Tuning a nanobody against a pentapeptide repeat protein

The starting design is a nanobody with this sequence: QVQLQESGGGLVQPGGSLRLSCSASGSVSTLYAIGWYRQALGKQRELVANIFSSGSTDYIDSVKGRFTISRDNAKNMVYLQMNSLKPEDTAVYFCNARQPDPLRGWGLLDYWGQGTQVTVSS

Its target is a pentapeptide repeat-containing protein from Nostocaceae: MEAANLDNTNLSGANLRGAYMEGTELNDAILNGANLSGARGGQANFINASFVNTNLSGAEMYQCGFNGANFSHAILRDAFVNHSSFDGANFTNADLRSVEGFYNIRKAIFCNTIMPDGSIWYDSIGY

In silico complex, binder last:
């Protein structure tokens, strides 16, 4: 799967545990309900992708583009996201506990979101 | 740099137990994750279990309740206790460590042990 162009692909419910997907283009992809726990997806792009109810626990998603992505109800516990961008992303009901490198969150939506430090943000826009 | 060395593999009967050990040496104070992958003959290497710097653990569904990963930080050891072994657990088991790259600051360095064979007779 590495370095593939999978833009606009429907991967709903896919089992991608521990998958090697570095450099993959997945803009506008649908990954709803997929399991990406432990995936190695550094330098991948997911602009406007959907991660509704997606398991991203421990996923390695450094230097990725997630602008406009929908993480509603996603689990990102312990994910590594250094240098990734989440500009305008939706984290409604997401679990972000212990995420590393969660900084580029301009205009991201936080509603009932468990933040990396375990605090809950009820209705906030990222800075 | 991190060096990893596995031990504890072997041949067991179904229902048996093994304890895998991974000795980690080198620059081990900043590991993001350390854990176990396995590769069965003719199959791709798959994640089995991780322990993160947070202390949280994660397991592939097929081993939940049977396998336990643990860490002894004083000895720089990671263990995989494997109980109720099944023939489908037969594989080469690899210790793996992921460490933030000190030179680039955004990536992860990937370290692997040599692997240890686990064979569960049918």
């Amino acid at each position: 799967m590495e370095a593939a162009n999978l833009d606009n692909t429907n991967l709903s419910g896919a089992n991608l545990r521990g998958a090697y997907m570095e450099g993959t283009e997945l803009n506008d992809a649908i990954l709803n309900g997929a399991n990406l726990s432990g995936a190695r997806g550094g330098q991948a792009n997911f602009i406007n992708a959907s991660f509704v109810n997606t398991n991203l626990s421990g996923a390695e998603m450094y230097q990725c583009g997630f602008n406009g992505a929908n993480f509603s109800h996603a689990i990102l516990r312990d994910a590594f996201v250094n240098h990734s961008s989440f500009d305008g992303a939706n984290f409604t009901n997401a679990d972000l506990r212990s995420v590393e490198g969660f900084y580029n969150i301009r205009k991201a939506i936080f509603c009932n979101t468990i933040m990396p430090d375990g605090s809950i943000w009820y209705d906030s826009i990222g800075y | 740099q991190v060096q990893l060395q596995e031990s504890g593999g072997g041949l067991v009967q179904p229902g048996g137990s093994l304890r895998l050990s991974c000795s980690a040496s080198g620059s081990v104070s900043t590991l993001y994750a350390i854990g176990w992958y396995r590769q069965a003959l003719g199959k791709q290497r798959e994640l089995v279990a991780n322990i993160f710097s947070s202390g949280s653990t994660d397991y592939i569904d097929s081993v939940k309740g049977r396998f336990t990963i643990s860490r002894d930080n004083a000895k720089n050891m990671v263990y995989l206790q494997m109980n109720s072994l099944k023939p489908e657990d037969t594989a080469v088991y690899f210790c793996n460590a992921r460490q933030p790259d000190p030179l680039r600051g955004w990536g992860l360095l990937d370290y692997w042990g040599q692997g240890t064979q686990v064979t569960v007779s049918s």

The structures and the effects on binding described here all come from computation, not experiment. Residues are numbered sequentially along each chain, not by an antibody scheme.

The nanobody sits against the target's loops. Its framework Tyr37 and CDR3 residues Asn96, Arg98 and Asp110 surround target Arg40, while its Tyr32, in CDR1, and Leu108 cover target Glu60 and Phe80. CDR2 meets target Asp78 and Arg17. Each candidate makes substitutions in the incumbent, the best binder so far.

1. Binder Phe52 rests against target Gly58 and Asp78. Does F52Y hurt or help predicted binding? It helps, and the candidate becomes the incumbent. Tyrosine keeps the same packing, while binder Tyr32 gains a hydrogen bond to the target's Gly58 backbone and binder Pro100 meets target Phe80. The added hydroxyl shows no bond of its own to the target, so the benefit may come from subtly different seating.

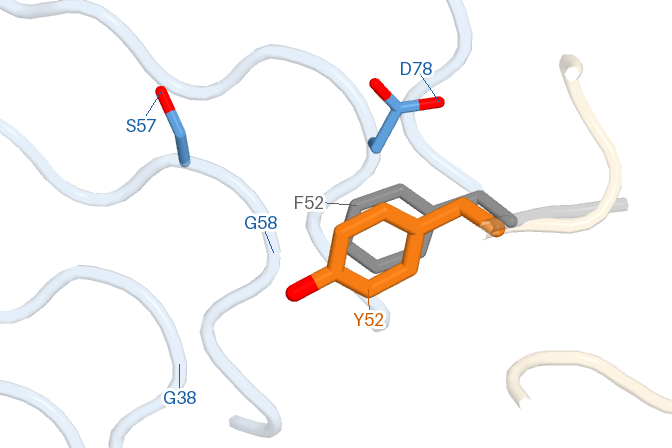
F52Y beside target Gly58 and Asp78, with the old side chain gray, the new one orange and target residues blue. Each close-up shows one of several predicted models, with close polar atoms joined by dashes; the text counts only contacts that most of the models share.

2. Binder Asp58 forms a salt bridge with target Arg17, and binder Arg98 forms one with target Glu60 while lying against target Arg40. Do D58L and R98L make the binder less effective? Yes, it is predicted to bind less well, and the incumbent stays. The candidate has no reliable placement on the target. Leucine cannot replace either charge, a plausible cause, though the two losses cannot be separated.

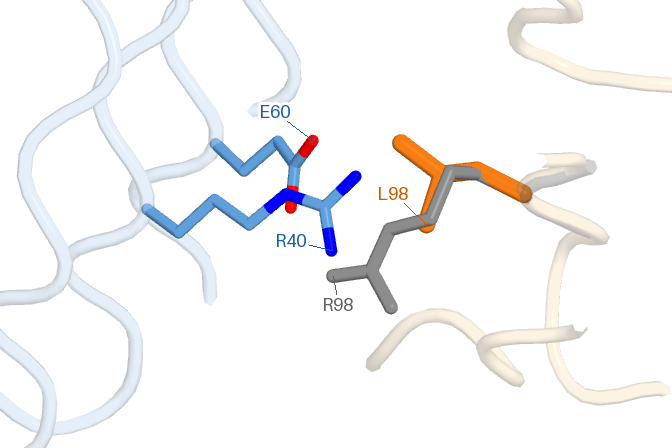
R98L near target Arg40 and Glu60.

3. Binder Tyr52 lies against target Gly58 and Asp78, and binder Ser54 hydrogen-bonds to that aspartate. Would adopting Y52F with S54L improve the design? No, it is a large predicted setback, with no dependable bound structure. Besides undoing the earlier gain, the pair puts a hydrocarbon where a hydroxyl served a carboxylate, which probably adds to the cost.

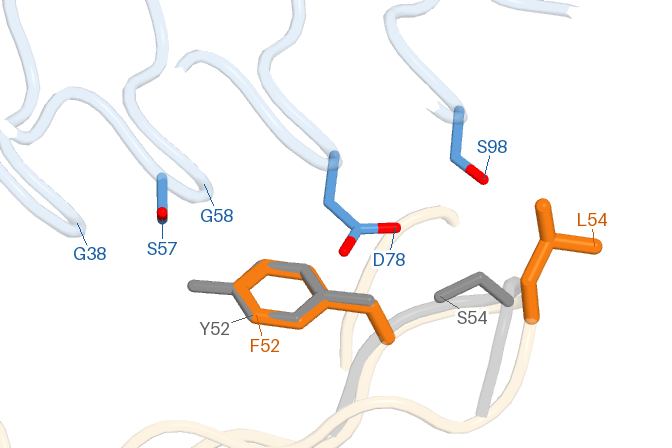
Y52F and S54L overlaid on the earlier design's pose, near target Gly58, Asp78 and Ser98.

4. Binder Asn96 hydrogen-bonds to target Arg40, and the backbone of binder Gly105 bonds to target Asn82 and His83. How does N96H with G105Q stack up against the incumbent? Far behind it in computed binding, and its position on the target is uncertain. Histidine may fit poorly among the residues around target Arg40, but this pair alone cannot assign the blame.

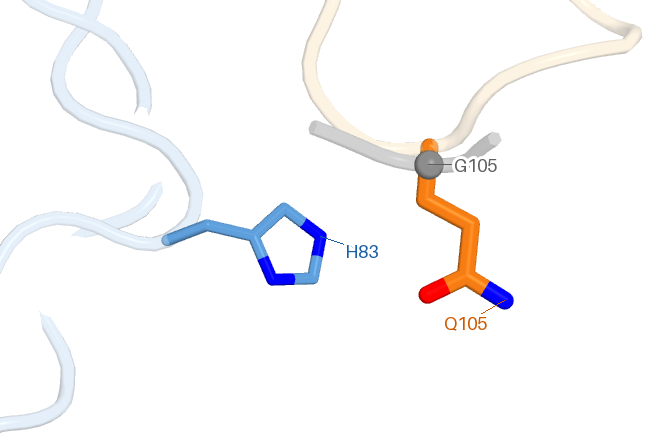
G105Q beside target His83.

5. Binder Ser53 hydrogen-bonds to target Glu100. Is S53K expected to weaken or strengthen binding? To strengthen it, so the lysine is carried forward. It forms a salt bridge with the same glutamate. That charge pairing apparently outweighs the packing lost between binder Pro100 and target Phe80, and between binder Trp106 and target Gln43.

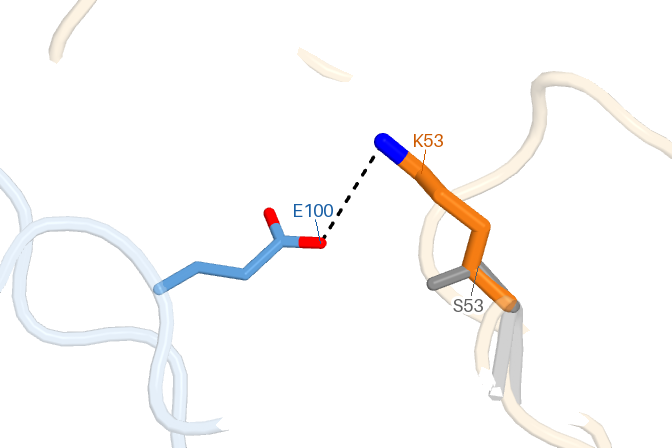
S53K beside target Glu100.

6. Binder Tyr52 contacts target Gly58 and Asp78, while binder Arg98 spans target Arg40 and Glu60. Do Y52W and R98I leave a less effective binder? Yes, far less effective by prediction, and no trustworthy pose emerges. Tryptophan may be too bulky for its site, and isoleucine cannot pair with glutamate; either could be responsible.

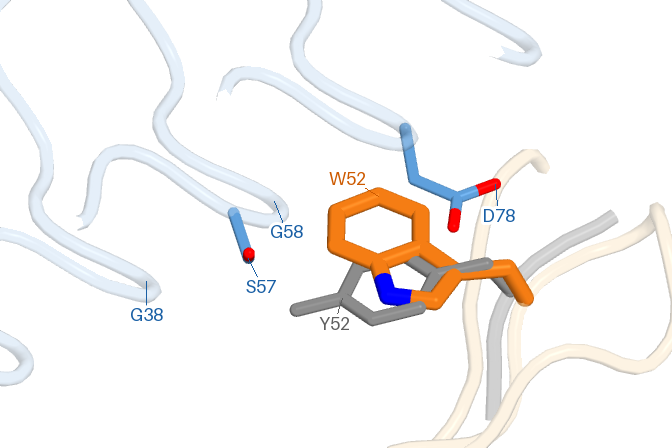
Y52W overlaid on the earlier design's pose, near target Gly58 and Asp78.

7. Binder Tyr32 bonds to the target backbone at Gly58 and Asp78 and covers target Glu60 and Phe80. Binder Trp106 lies against target Tyr62, Gln63, Asn82 and His83. Would switching to Y32R with W106Y be an improvement? Yes, modelled binding improves, and both are kept. Arg32 preserves the tyrosine's contacts and adds a salt bridge to target Glu60, while the smaller Tyr106 retains target Gln63 and His83. Target Arg17 trades its backbone bond with binder Tyr59 for bonds with binder Leu47 and Val48. The new salt bridge is a plausible contributor, though neither substitution is tested alone.

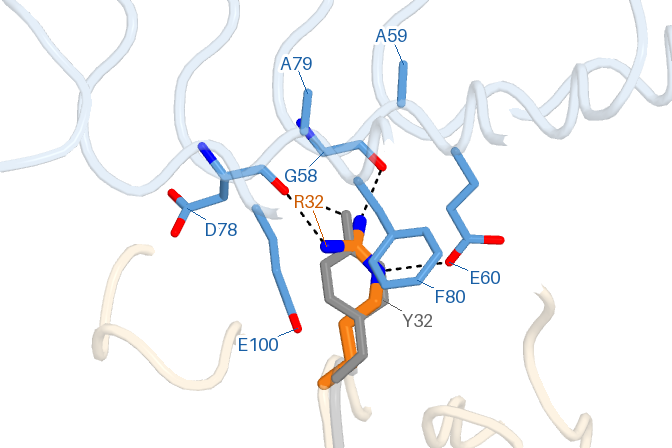
Y32R among target Gly58, Glu60, Asp78 and Phe80.

8. Binder Arg98 pairs with target Glu60, and binder Leu108 presses against target Glu60 and Phe80. Where does R98P with L108Y stand against the incumbent? Far behind in predicted binding, without a reliable docked arrangement. Proline removes a charge and may distort CDR3, while tyrosine may crowd the space that leucine fills.

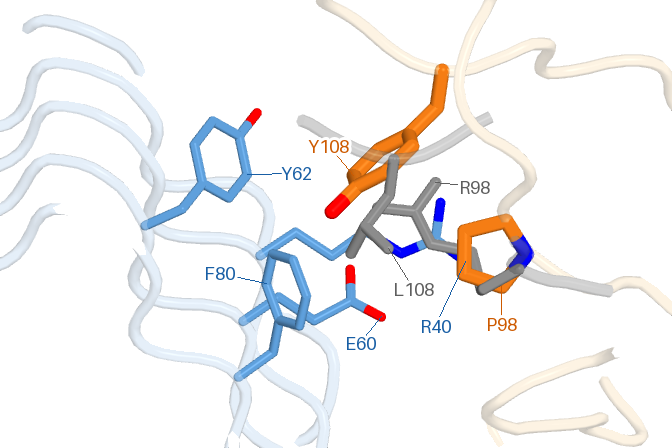
R98P and L108Y overlaid on the earlier design's pose, near target Arg40, Glu60, Tyr62 and Phe80.

9. Binder Arg32 engages target Gly58, Glu60, Asp78 and Phe80, and binder Ser54 also bonds to target Asp78. Do R32S and S54P help or hurt? They hurt computed binding badly, leaving the pose unresolved. Serine is probably too short to do the arginine's work, and proline has no hydrogen bond to donate to the aspartate.

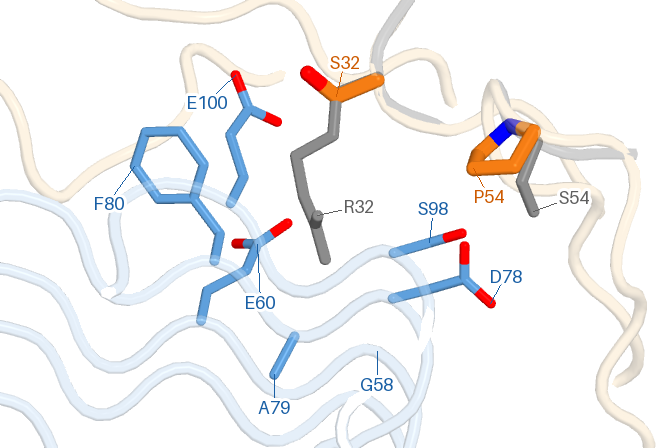
R32S and S54P overlaid on the earlier design's pose, near target Glu60, Asp78 and Phe80.

10. Binder Arg32 and Asp110 form salt bridges with target Glu60 and Arg40, respectively. Do R32F and D110S weaken the binder? Yes, the predicted loss is large. Phe32 packs against target Gly58, Glu60, Ala79 and Phe80 but makes neither the bridge nor arginine's bonds to the target backbone, and Ser110 only grazes target Arg40. Packing seems a poor exchange for these polar links taken together.

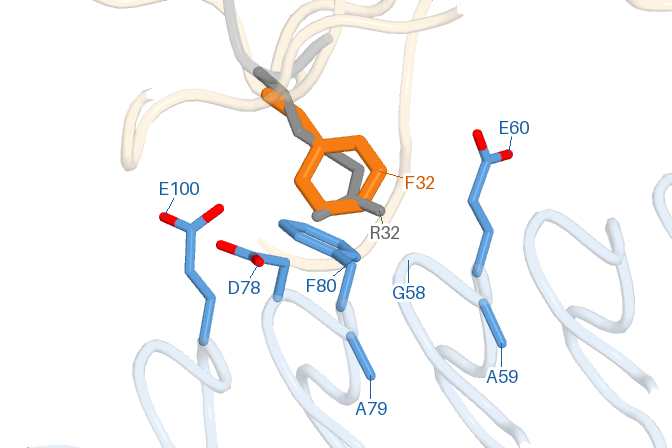
R32F among target Gly58, Glu60, Ala79 and Phe80.

11. Binder Arg98 lies against target Arg40 and Glu60, whereas binder Gly105 now just brushes target His83. Would R98A with G105L make a better hit? No, it is a major setback in modelled binding. Neither new residue holds a lasting contact with the target. Losing the arginine's salt bridge and packing could explain this, though leucine may also constrain the loop.

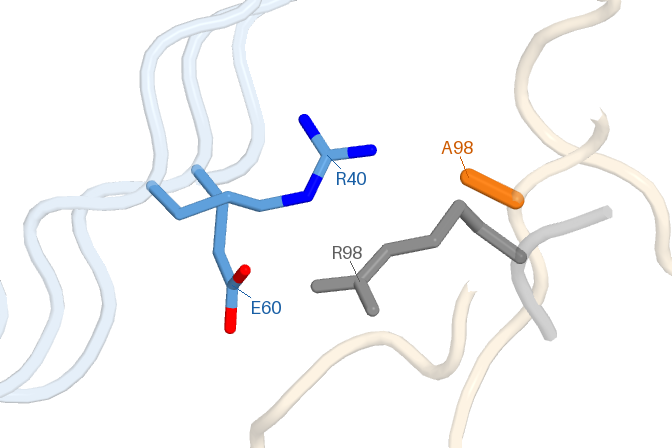
R98A near target Arg40 and Glu60.

12. Binder Arg98 bridges to target Glu60 but sits close to the like charge of target Arg40. How does R98Q alone compare with the incumbent? It falls far behind in predicted binding. Glutamine scarcely reaches target Arg40, binder Arg32 loses its own bridge to target Glu60, and binder Asp110 ends up near that negative charge. Arg98 thus appears to hold together a network of alternating charges, worth more than any repulsion it suffers.

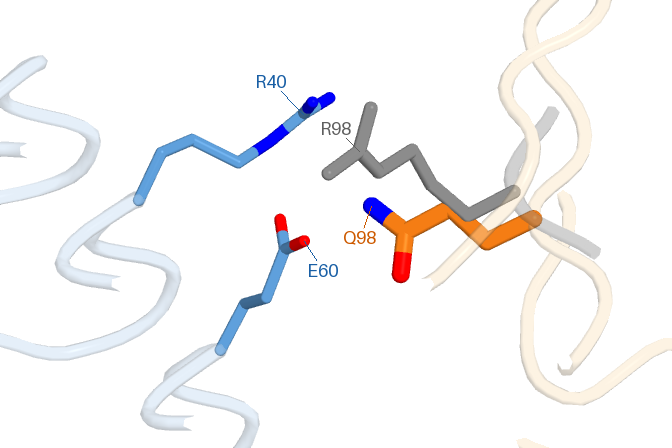
R98Q near target Arg40 and Glu60.

13. Binder Arg32 pairs with target Glu60, and binder Tyr59 makes only glancing contact with target Arg17. Do R32Y and Y59E hurt or help? They hurt predicted binding. Tyr32 keeps the packing and the bonds to the target backbone, but not the salt bridge. Target Arg17 bonds to the backbone of Glu59, loses binder Leu47 and Val48, and comes near the like charge of binder Lys64. Either site could account for the decline.

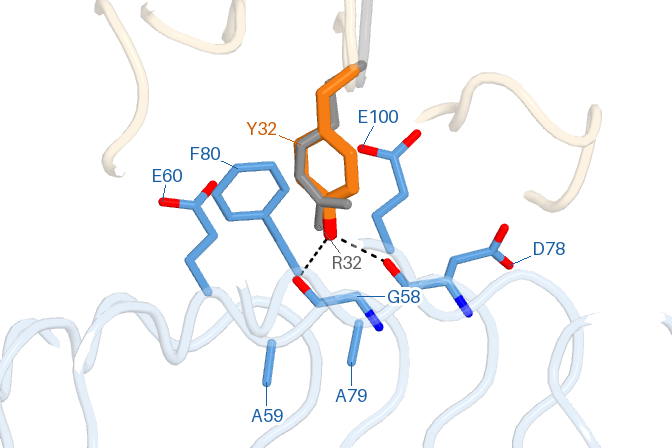
R32Y among target Gly58, Glu60, Asp78 and Phe80.

14. Binder Tyr52 covers target Gly58 and Asp78, and binder Leu108 covers target Glu60 and Phe80. Is the binder less effective with Y52L and L108Y? Yes, computed binding is much poorer, and no convincing complex results. The first site may need a flat ring, or the second a compact side chain; Tyr108 has appeared only alongside other substitutions.

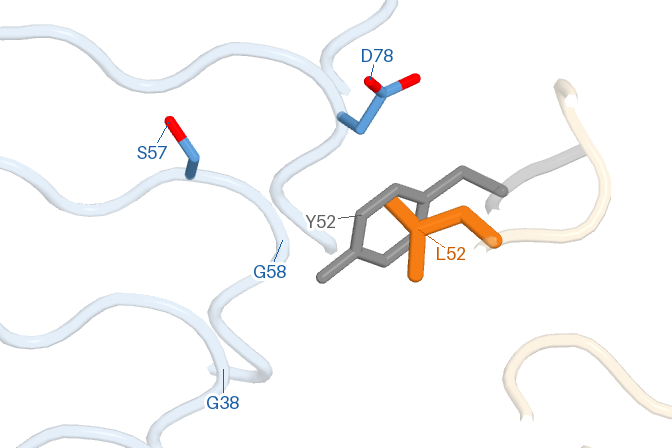
Y52L beside target Gly58 and Asp78.

15. Binder Ser56 hydrogen-bonds to target Asp78, while binder Tyr59 skims target Arg17. Would taking S56G with Y59I improve on the incumbent? Yes, predicted binding improves, and both are carried forward. Gly56 gives up the hydrogen bond, and Ile59 remains at the fringe of target Arg17. The contacts do not explain the gain.

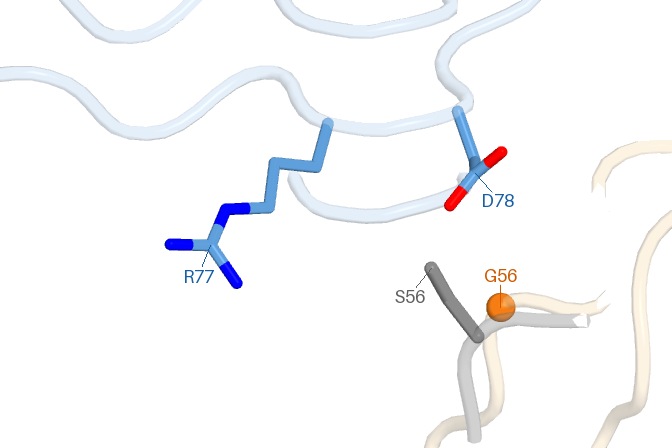
S56G near target Arg77 and Asp78.

16. Binder Asp58 holds a salt bridge with target Arg17. How does D58Y measure up? Far behind the incumbent in modelled binding. Tyrosine packs against target Ser37 and hydrogen-bonds to it, but the bridge disappears, as do the contacts of binder Leu47 and Val48 with target Arg17. The aspartate probably helps position that arginine against the framework.

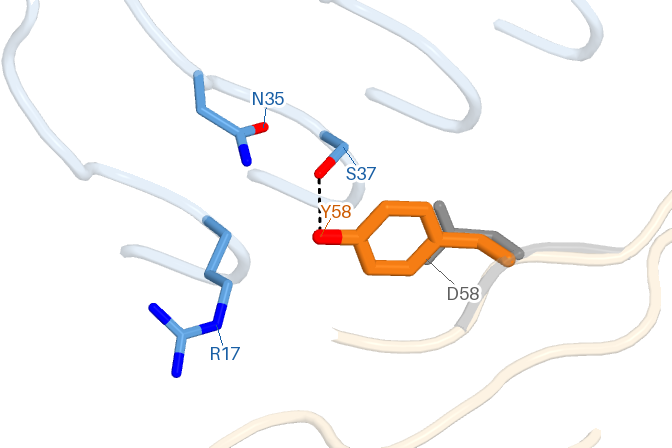
D58Y near target Arg17, Asn35 and Ser37.

17. Binder Gly105 now bonds through its backbone to target Asn82. Does G105Q help or hurt? Neither: predicted binding is about the same, and the incumbent stays. Glutamine keeps the bond, which needs no particular side chain. This points toward N96H as the trouble in candidate 4, although the surrounding design has since changed.

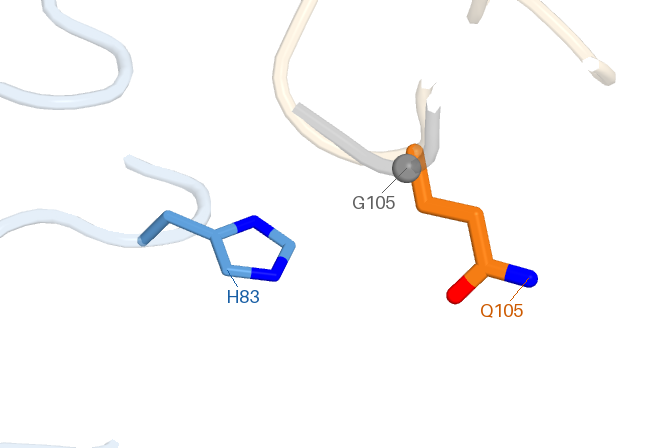
G105Q beside target His83.

The best design overall is candidate 15, carrying Y32R, F52Y, S53K, S56G, Y59I and W106Y. It is predicted to bind far better than the starting design, through a confidently modelled interface. Its sequence is: QVQLQESGGGLVQPGGSLRLSCSASGSVSTLRAIGWYRQALGKQRELVANIYKSGGTDIIDSVKGRFTISRDNAKNMVYLQMNSLKPEDTAVYFCNARQPDPLRGYGLLDYWGQGTQVTVSS

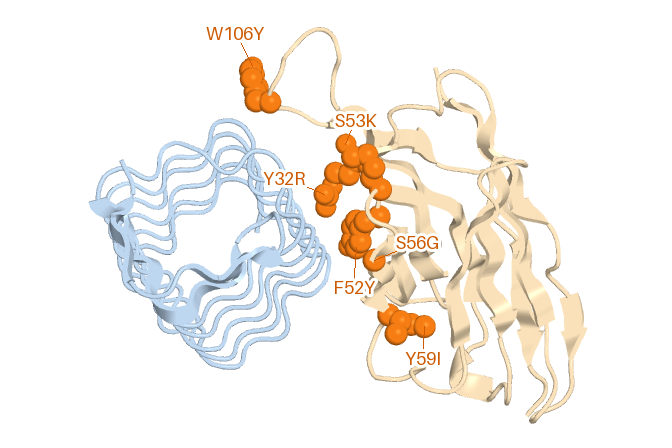
The whole final complex, with the target pale blue, the binder pale orange and side chains that differ from the start as orange spheres.

What does this target want from a binder? The predictions favor matching its exposed charges: binder Arg98 and Arg32 against target Glu60, binder Asp58 against target Arg17, binder Lys53 against target Glu100, and binder Asp110 against target Arg40. Single substitutions support the choices at 53, 58 and 98, while the case for 32 and 110 rests on paired ones.

Around these charges, the models favor tyrosine at binder position 52, hydrogen bonds from binder Ser54 to target Asp78 and from binder Tyr37 and Asn96 to target Arg40, and binder Tyr106 and Leu108 over the target patch containing Tyr62, Phe80 and His83. Binder positions 56, 59 and 105 allow some change. The predictions argue chiefly against trading a salt bridge for neutral packing, or removing binder Arg98 merely because a like charge lies nearby.